# Changing a nanobody against ParM

The target is the chromosome segregation protein ParM from Enterobacterales.

Target sequence: MENTTQHRNSSLQQDVLYVLLKIRARNRNPIPFTAIFTILNKGRSREIERPNLRISCRTLVERRLLLKYRDQRTLTVAYTLSDTGKELAETIRKGREEE

Starting nanobody, numbered sequentially along the chain: EVQLLESGGGLVQPGGSLRLSCAASGFTLNDYSTSWVRQAPGKGPEWVSGIFRGSRWVYYADSVQGRFTISRDNSKNTLYLQMNSLRAEDTAVYYCARHSRRSDYPGGDLRAIDSRGQGTLVTVSS

Modelled complex:
């Protein structure tokens, strides 16, 4: 496989991208961090820790795969996929759903 | 007819402030995600800030976070950008932009822009 200088996305980062893509089918608003946390923890044998999810979301924003929004009043954080993030999330979805 | 009319640009010294306005007509501003996009001479467009439709969700580019404040006044159908602590690299034509409701990329995504104004020039120079 081609060796590149680009960083690979972790399993948790891929899960975030995938979940946001699936939510878009029904809800195109920015999705609050707490909602992402709740959805990712449904059905998991090991719970995701909030600090690990925060780091993953921060990395995805830094890599321009997510867009970060804040509510102007409460400062609550929410995310959407960027254009590039959606493209990657589609690739992840196809890889998980082929077979 | 959909129109976006920017104003408030001008020449300002580094460290100065300007407030840009965008009067929208032909549509209800709150029904669309809207944003400020800037284009410096010889460079591609950059998404500076946006407000997601019908909400208080706001976005800022890292380069302007903490210095710029976007706001929307629905009673005046007007979008604003308060720019503080201006730097030479903020020099650009600033456009007010409306994002398509039908796009797969709602929010501050440049590919989703379906309307923009003619722009207002901001020059930050000593």
């Amino acid at each position: 496989m081609e060796n590149t200088t680009q960083h690979r996305n972790s399993s948790l980062q891929q899960d975030v991208l995938y979940v946001l893509l699936k939510i878009r089918a029904r809800n195109r608003n920015p999705i609050p961090f707490t909602a992402i946390f709740t959805i990712l923890n449904k059905g998991r044998s090991r719970e995701i820790e909030r600090p690990n999810l925060r780091i993953s979301c921060r990395t995805l924003v830094e890599r321009r795969l997510l867009l970060k929004y804040r509510d102007q009043r409460t400062l609550t954080v929410a995310y959407t996929l960027s254009d590039t993030g959606k493209e990657l999330a589609e690739t992840i979805r196809k890889g998980r759903e082929e077979e | 007819e959909v129109q976006l009319l920017e104003s408030g640009g001008g020449l300002v010294q580094p460290g100065g402030s300007l407030r840009l306005s965008c009067a929208a007509s032909g549509f209800t501003l709150n029904d669309y995600s809207t944003s400020w996009v800037r284009q410096a001479p010889g460079k591609g467009p950059e998404w500076v800030s946006g407000i997601f439709r019908g909400s208080r969700w706001v976005y800022y580019a890292d380069s302007v976070q903490g210095r710029f404040t976007i706001s929307r006044d629905n009673s005046k159908n007007t979008l604003y950008l308060q720019m503080n602590s201006l730097r030479a690299e903020d020099t650009a034509v600033y456009y007010c932009a409306r994002h398509s409701r039908r796009s797969d990329y709602p929010g501050g995504d440049l590919r989703a822009i379906d309307s923009r104004g003619q722009g207002t020039l901001v020059t930050v120079s000593s």

Every structure and binding outcome here is a prediction from modeled complexes, not a measurement.

## F52N

The binder's Phe52, in CDR2, rests against target Asn29, Pro30 and Tyr69. With asparagine in its place, computed binding goes down. Asn52 makes no lasting contact and the pose shifts, suggesting that this patch needs a larger side chain.

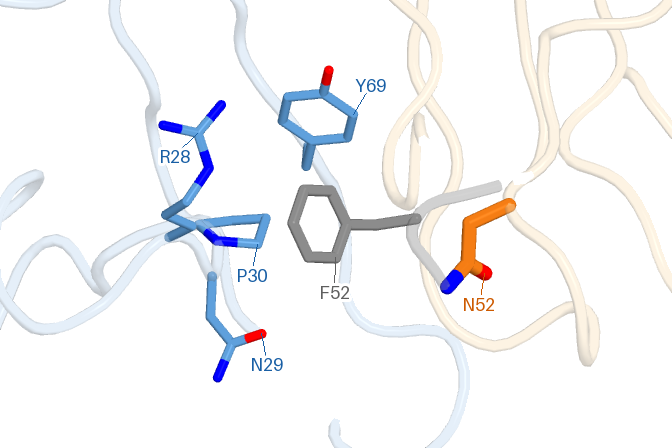
F52N near target Arg28, Asn29, Pro30 and Tyr69, with the old side chain gray, the new one orange and target residues blue. In every panel, a dashed line is a polar contact in that particular model; the text counts only contacts that most of the models share.

## Y59R and G108L

The binder's Tyr59 (CDR2) lies against target Tyr69, which Gly108 (CDR3) only grazes. Changing both sends computed binding up, and this variant becomes the parent sequence. Arg59 spans target Leu67, Lys68 and Tyr69, while Leu108 settles against Tyr69. Fuller coverage of this strand probably helps, though either change could be responsible.

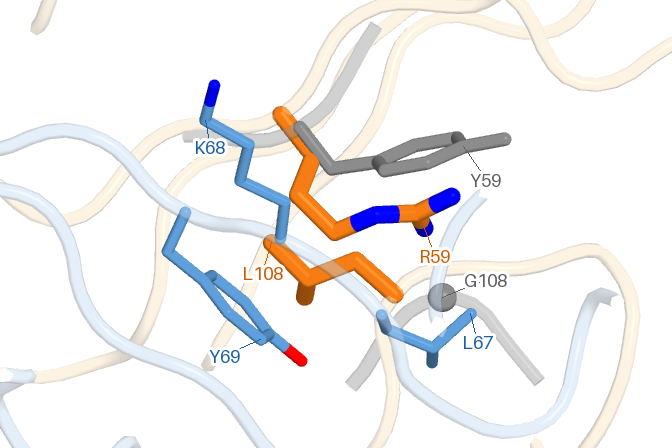
Y59R and G108L beside target Leu67, Lys68 and Tyr69.

## W57G

In CDR2, Trp57 touches target Pro30, Pro32, Tyr69, Arg70, Asp71 and Ala78. Computed binding falls steeply with glycine. The binder can no longer be placed reliably, so the broad indole ring is probably an anchor.

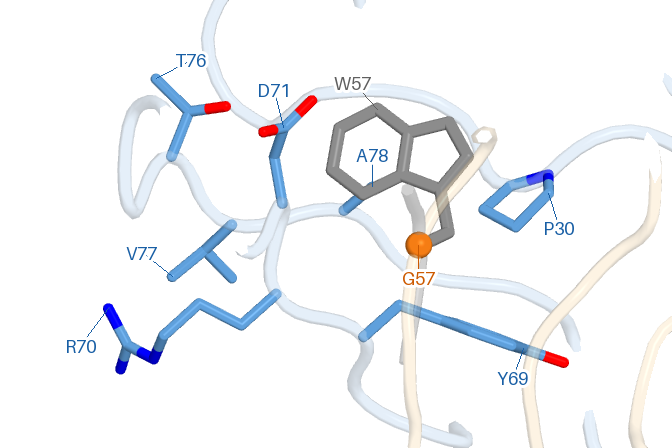
W57G laid onto the parent pose, with target residues including Pro30, Tyr69, Arg70 and Asp71.

## G107I and L108V

The binder's Gly107 skims target Leu67 and Tyr69, and Leu108 leans on Tyr69. These changes lower computed binding. Ile107 takes over the Tyr69 contact, Val108 moves to Leu67, and binder Arg59 loses target Lys68. Adjacent beta-branched residues may constrain the loop awkwardly.

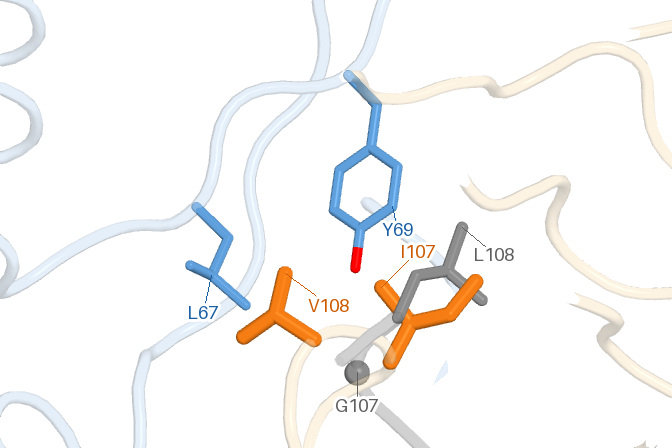
G107I and L108V beside target Leu67 and Tyr69.

## Y105R

In the parent sequence, CDR3's Tyr105 contacts target Leu67, Leu81 and Ser82, with a hydrogen bond to the Leu81 backbone. Computed binding goes up with arginine, and the change is kept. Arg105 forms a salt bridge with target Asp83, while binder Pro106 gains contact with Asp83 and Lys86. Pairing opposite charges is the likely benefit.

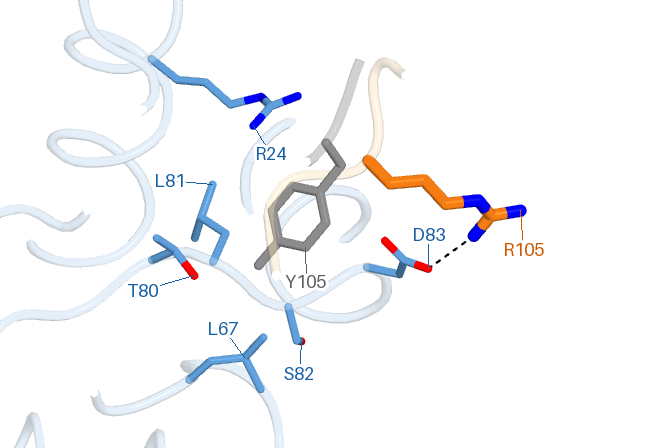
Y105R among target residues including Leu67, Leu81, Ser82 and Asp83.

## F52H

The binder's Phe52 now sits against target Arg28, Asn29 and Pro30. Histidine brings computed binding down. It keeps Asn29 and Pro30 but loses Arg28, perhaps because a smaller, more polar ring covers the loop less well.

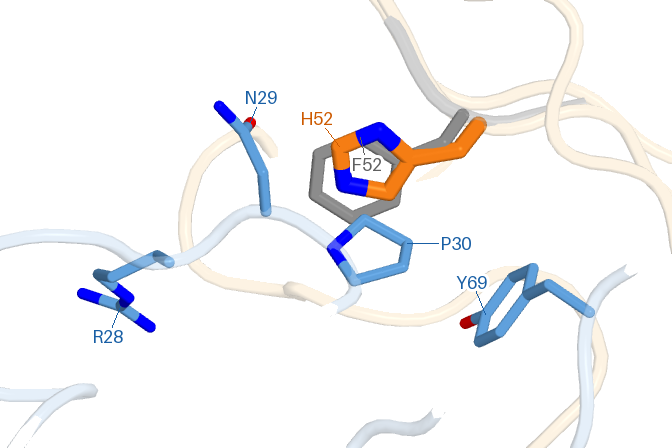
F52H near target Arg28, Asn29, Pro30 and Tyr69.

## R105S and G107P

The binder's Arg105 pairs with target Asp83, while Gly107 brushes target Leu67, Tyr69, Thr80 and Leu81. Computed binding drops for this variant. Pro107 meets Thr80, but Ser105 hardly reaches Asp83, and binder Leu108 loses its backbone hydrogen bond to Tyr69. The missing salt bridge, a stiffer loop or both may be to blame.

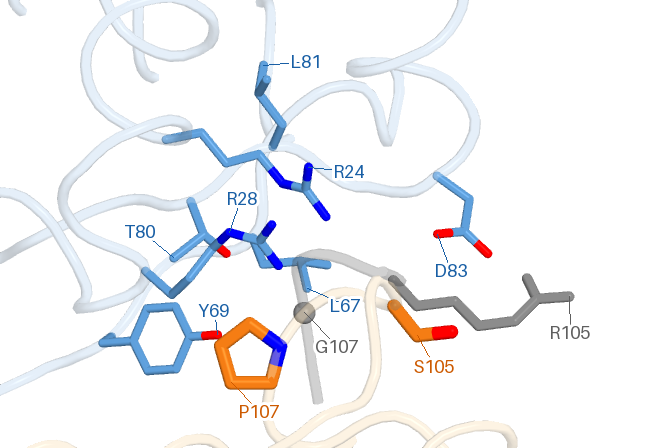
R105S and G107P with target residues including Tyr69, Thr80 and Asp83.

## F52W and D104Q

The binder's Phe52 covers target Arg28 through Pro30, and Asp104 in CDR3 forms salt bridges with target Arg24, Arg28 and Lys86. Computed binding stays about level, and the parent sequence is retained.

Trp52 hydrogen bonds to target Asn29 and reaches Tyr69 and Thr80. Gln104 gives up the salt bridges but has hydrogen bonds to both arginines. A gain at one position may offset a loss at the other, or both changes may be neutral.

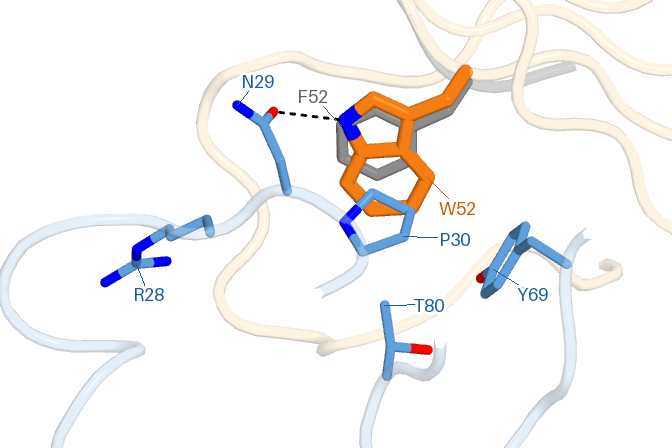
F52W near target Arg28, Asn29, Pro30, Tyr69 and Thr80.

## V58L and P106Q

The binder's Val58 pairs backbone to backbone with target Arg70 and touches Gln72; its Pro106 lies against target Leu81, Ser82, Asp83 and Lys86. With both replaced, computed binding goes down. Leu58 keeps the valine's contacts, whereas Gln106 turns toward target Arg24, Arg28 and Thr80. Losing the proline's fit is a plausible cause, though it is not tested alone.

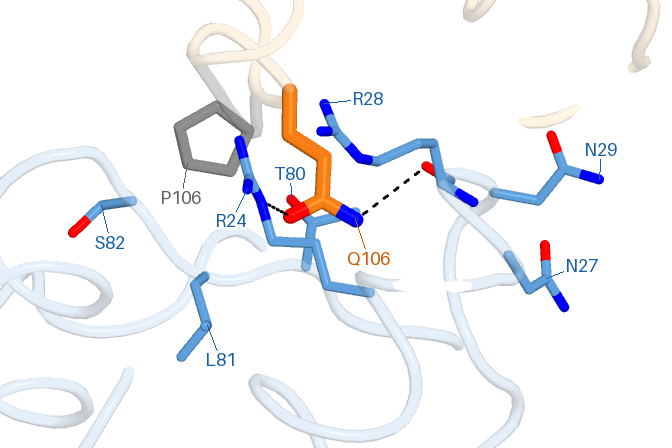
P106Q with target residues including Arg24, Arg28, Thr80 and Leu81.

## R59W and L108G

The binder's Arg59 runs along target Leu67 through Tyr69, and Leu108 both touches Tyr69 and makes a backbone hydrogen bond to it. Computed binding goes down sharply. Trp59 contacts only Tyr69 and Gly108 has no stable partner, so the cost probably comes from covering less of the strand.

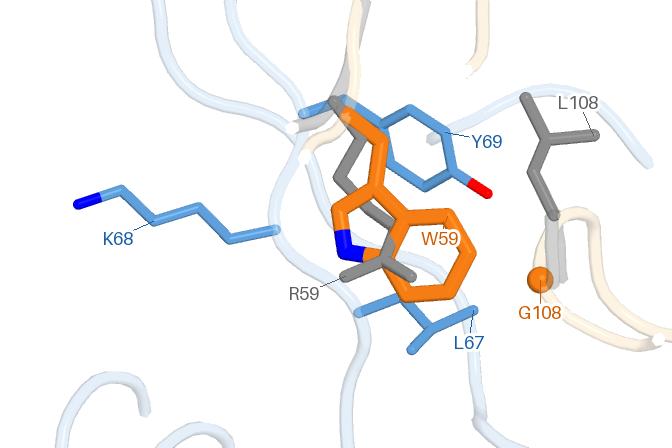
R59W and L108G beside target Leu67, Lys68 and Tyr69.

## R105Y and L108G

This variant restores two starting residues, replacing the binder's Arg105, paired with target Asp83, and Leu108, next to target Tyr69. Computed binding declines. Tyr105 only grazes target Leu67 and Tyr69, and Gly108 holds no contact. Losing either the salt bridge or the leucine's packing could explain it.

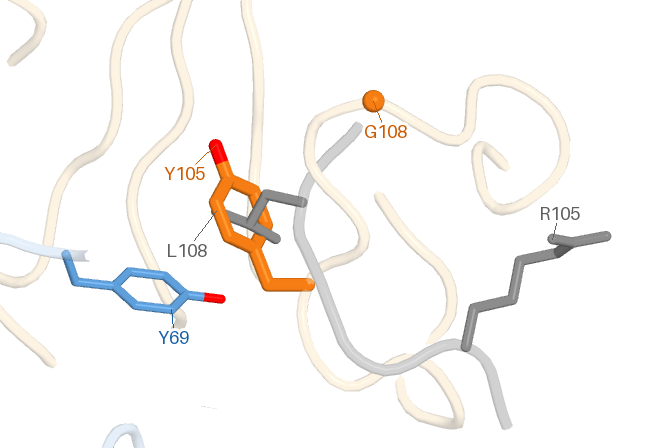
R105Y and L108G near target Tyr69, with the parent binder laid onto the new pose.

## R59Y

Here only the binder's Arg59, which contacts target Leu67, Lys68 and Tyr69, reverts. The result is a large fall in computed binding. Tyr59 reaches just Tyr69, and binder Asp104 loses its salt bridge to target Lys86. Arg59 has no salt bridge of its own, so its value seems to lie in its long, flexible reach.

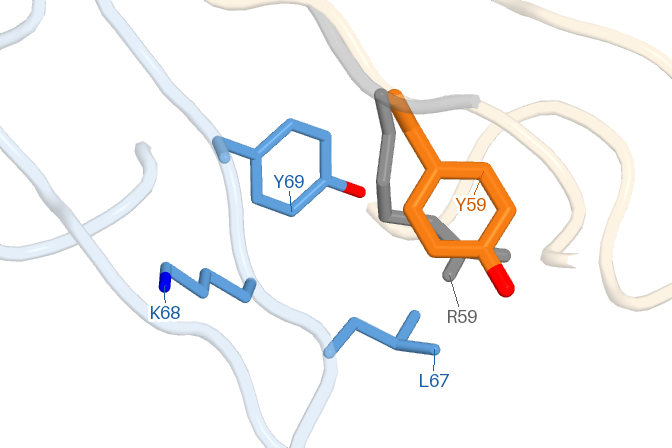
R59Y beside target Leu67, Lys68 and Tyr69.

## L108G

The binder's Leu108, lying against target Tyr69, now reverts alone. Computed binding goes down. Gly108 makes no persistent contact, and binder Asp104 and Pro106 lose some of theirs, suggesting that leucine also helps position CDR3.

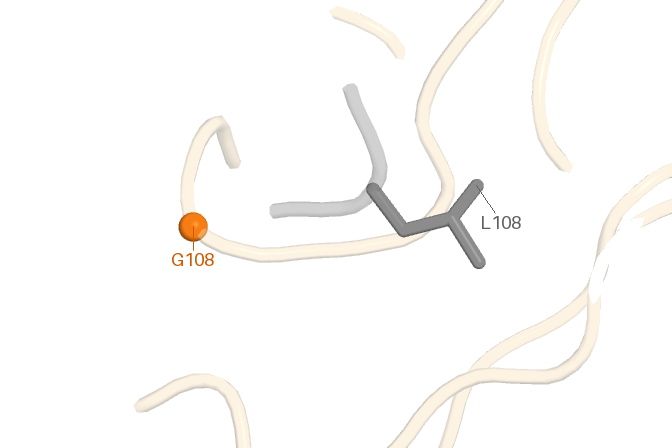
L108G, with the parent binder laid onto the new pose and no target residue close enough to draw.

## F52N and G107A

The binder's Phe52 rests on target Arg28 through Pro30, while Gly107 lightly touches the target strands around Tyr69 and Thr80. Computed binding plunges with these changes. Neither new residue keeps a stable contact. Losing the ring probably matters, as it did with F52N alone, but alanine's share is unknown.

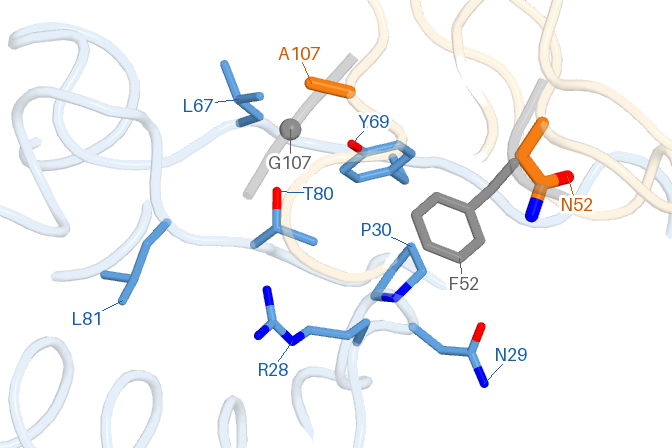
F52N and G107A with target residues including Arg28, Asn29, Pro30, Tyr69 and Thr80.

## G107S and L108G

The binder's Gly107 has only faint contacts, including target Leu67, while Leu108 engages target Tyr69. Computed binding is roughly unchanged, and the parent sequence stays. Gly108 loses contact, but Ser107 nestles against Leu67 and binder Arg102 gains a backbone hydrogen bond to target Arg28. These may compensate, although binder Asp104 also loses salt bridges, so the contacts do not fully explain the result.

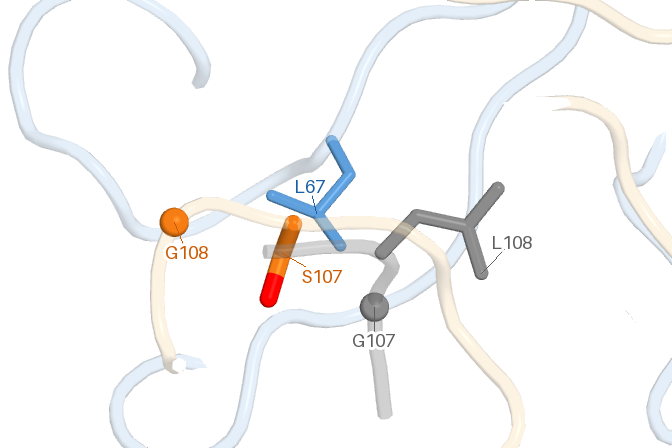
G107S and L108G near target Leu67, with the parent binder laid onto the new pose.

## W57R and D104V

The binder's Trp57 spans the target's Pro30 loop and neighboring strands, and Asp104 pairs with target Arg24, Arg28 and Lys86. Computed binding goes far down, and no reliable pose emerges. Losing the tryptophan may be enough, given W57G, so the valine's effect cannot be separated.

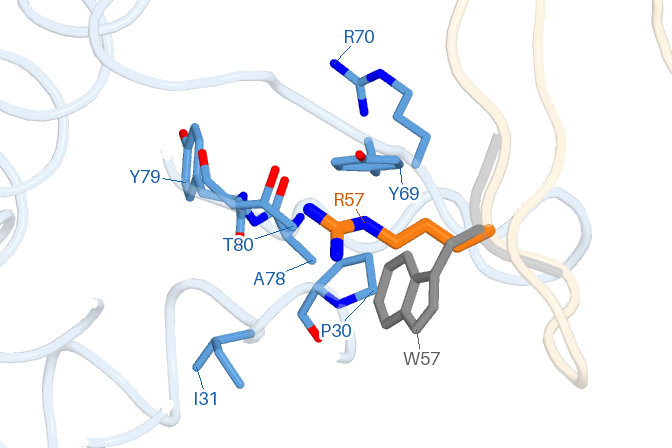
W57R laid onto the parent pose, with target residues including Pro30, Tyr69, Arg70 and Ala78.

## The final design: Y59R, Y105R and G108L

The best design carries these three changes. Its computed binding is far above that of the starting nanobody, and its interface is modeled with confidence.

Final sequence: EVQLLESGGGLVQPGGSLRLSCAASGFTLNDYSTSWVRQAPGKGPEWVSGIFRGSRWVRYADSVQGRFTISRDNSKNTLYLQMNSLRAEDTAVYYCARHSRRSDRPGLDLRAIDSRGQGTLVTVSS

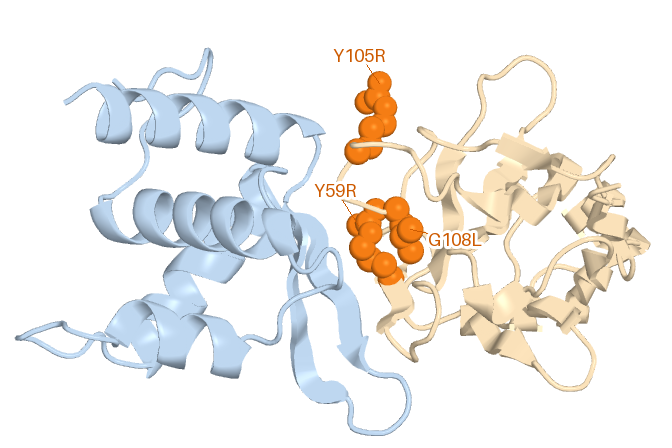
The final complex, with the target pale blue, the binder pale orange and side chains that differ from the start as orange spheres.

## What ParM wants from a binder

In the binder's CDR2, the predictions favor tryptophan at 57, spanning the target's loop and strands, and arginine at 59, lying along target Leu67 through Tyr69. Position 52 suits a large aromatic ring: phenylalanine, or possibly tryptophan, which was tried only alongside D104Q. The backbones of binder residues 56 and 58 add hydrogen bonds to target Gln72 and Arg70.

In CDR3, they favor arginine at 105 facing target Asp83 and leucine at 108 against target Tyr69, with Pro106 and Gly107 retained between them. Binder Asp104 complements target Arg24, Arg28 and Lys86, though no variant shows that its charge is essential.

The predictions argue against removing Trp57, placing aromatic rings at 59, or using smaller polar residues at 52. Glycine at 108 is also unfavorable, except when paired with Ser107.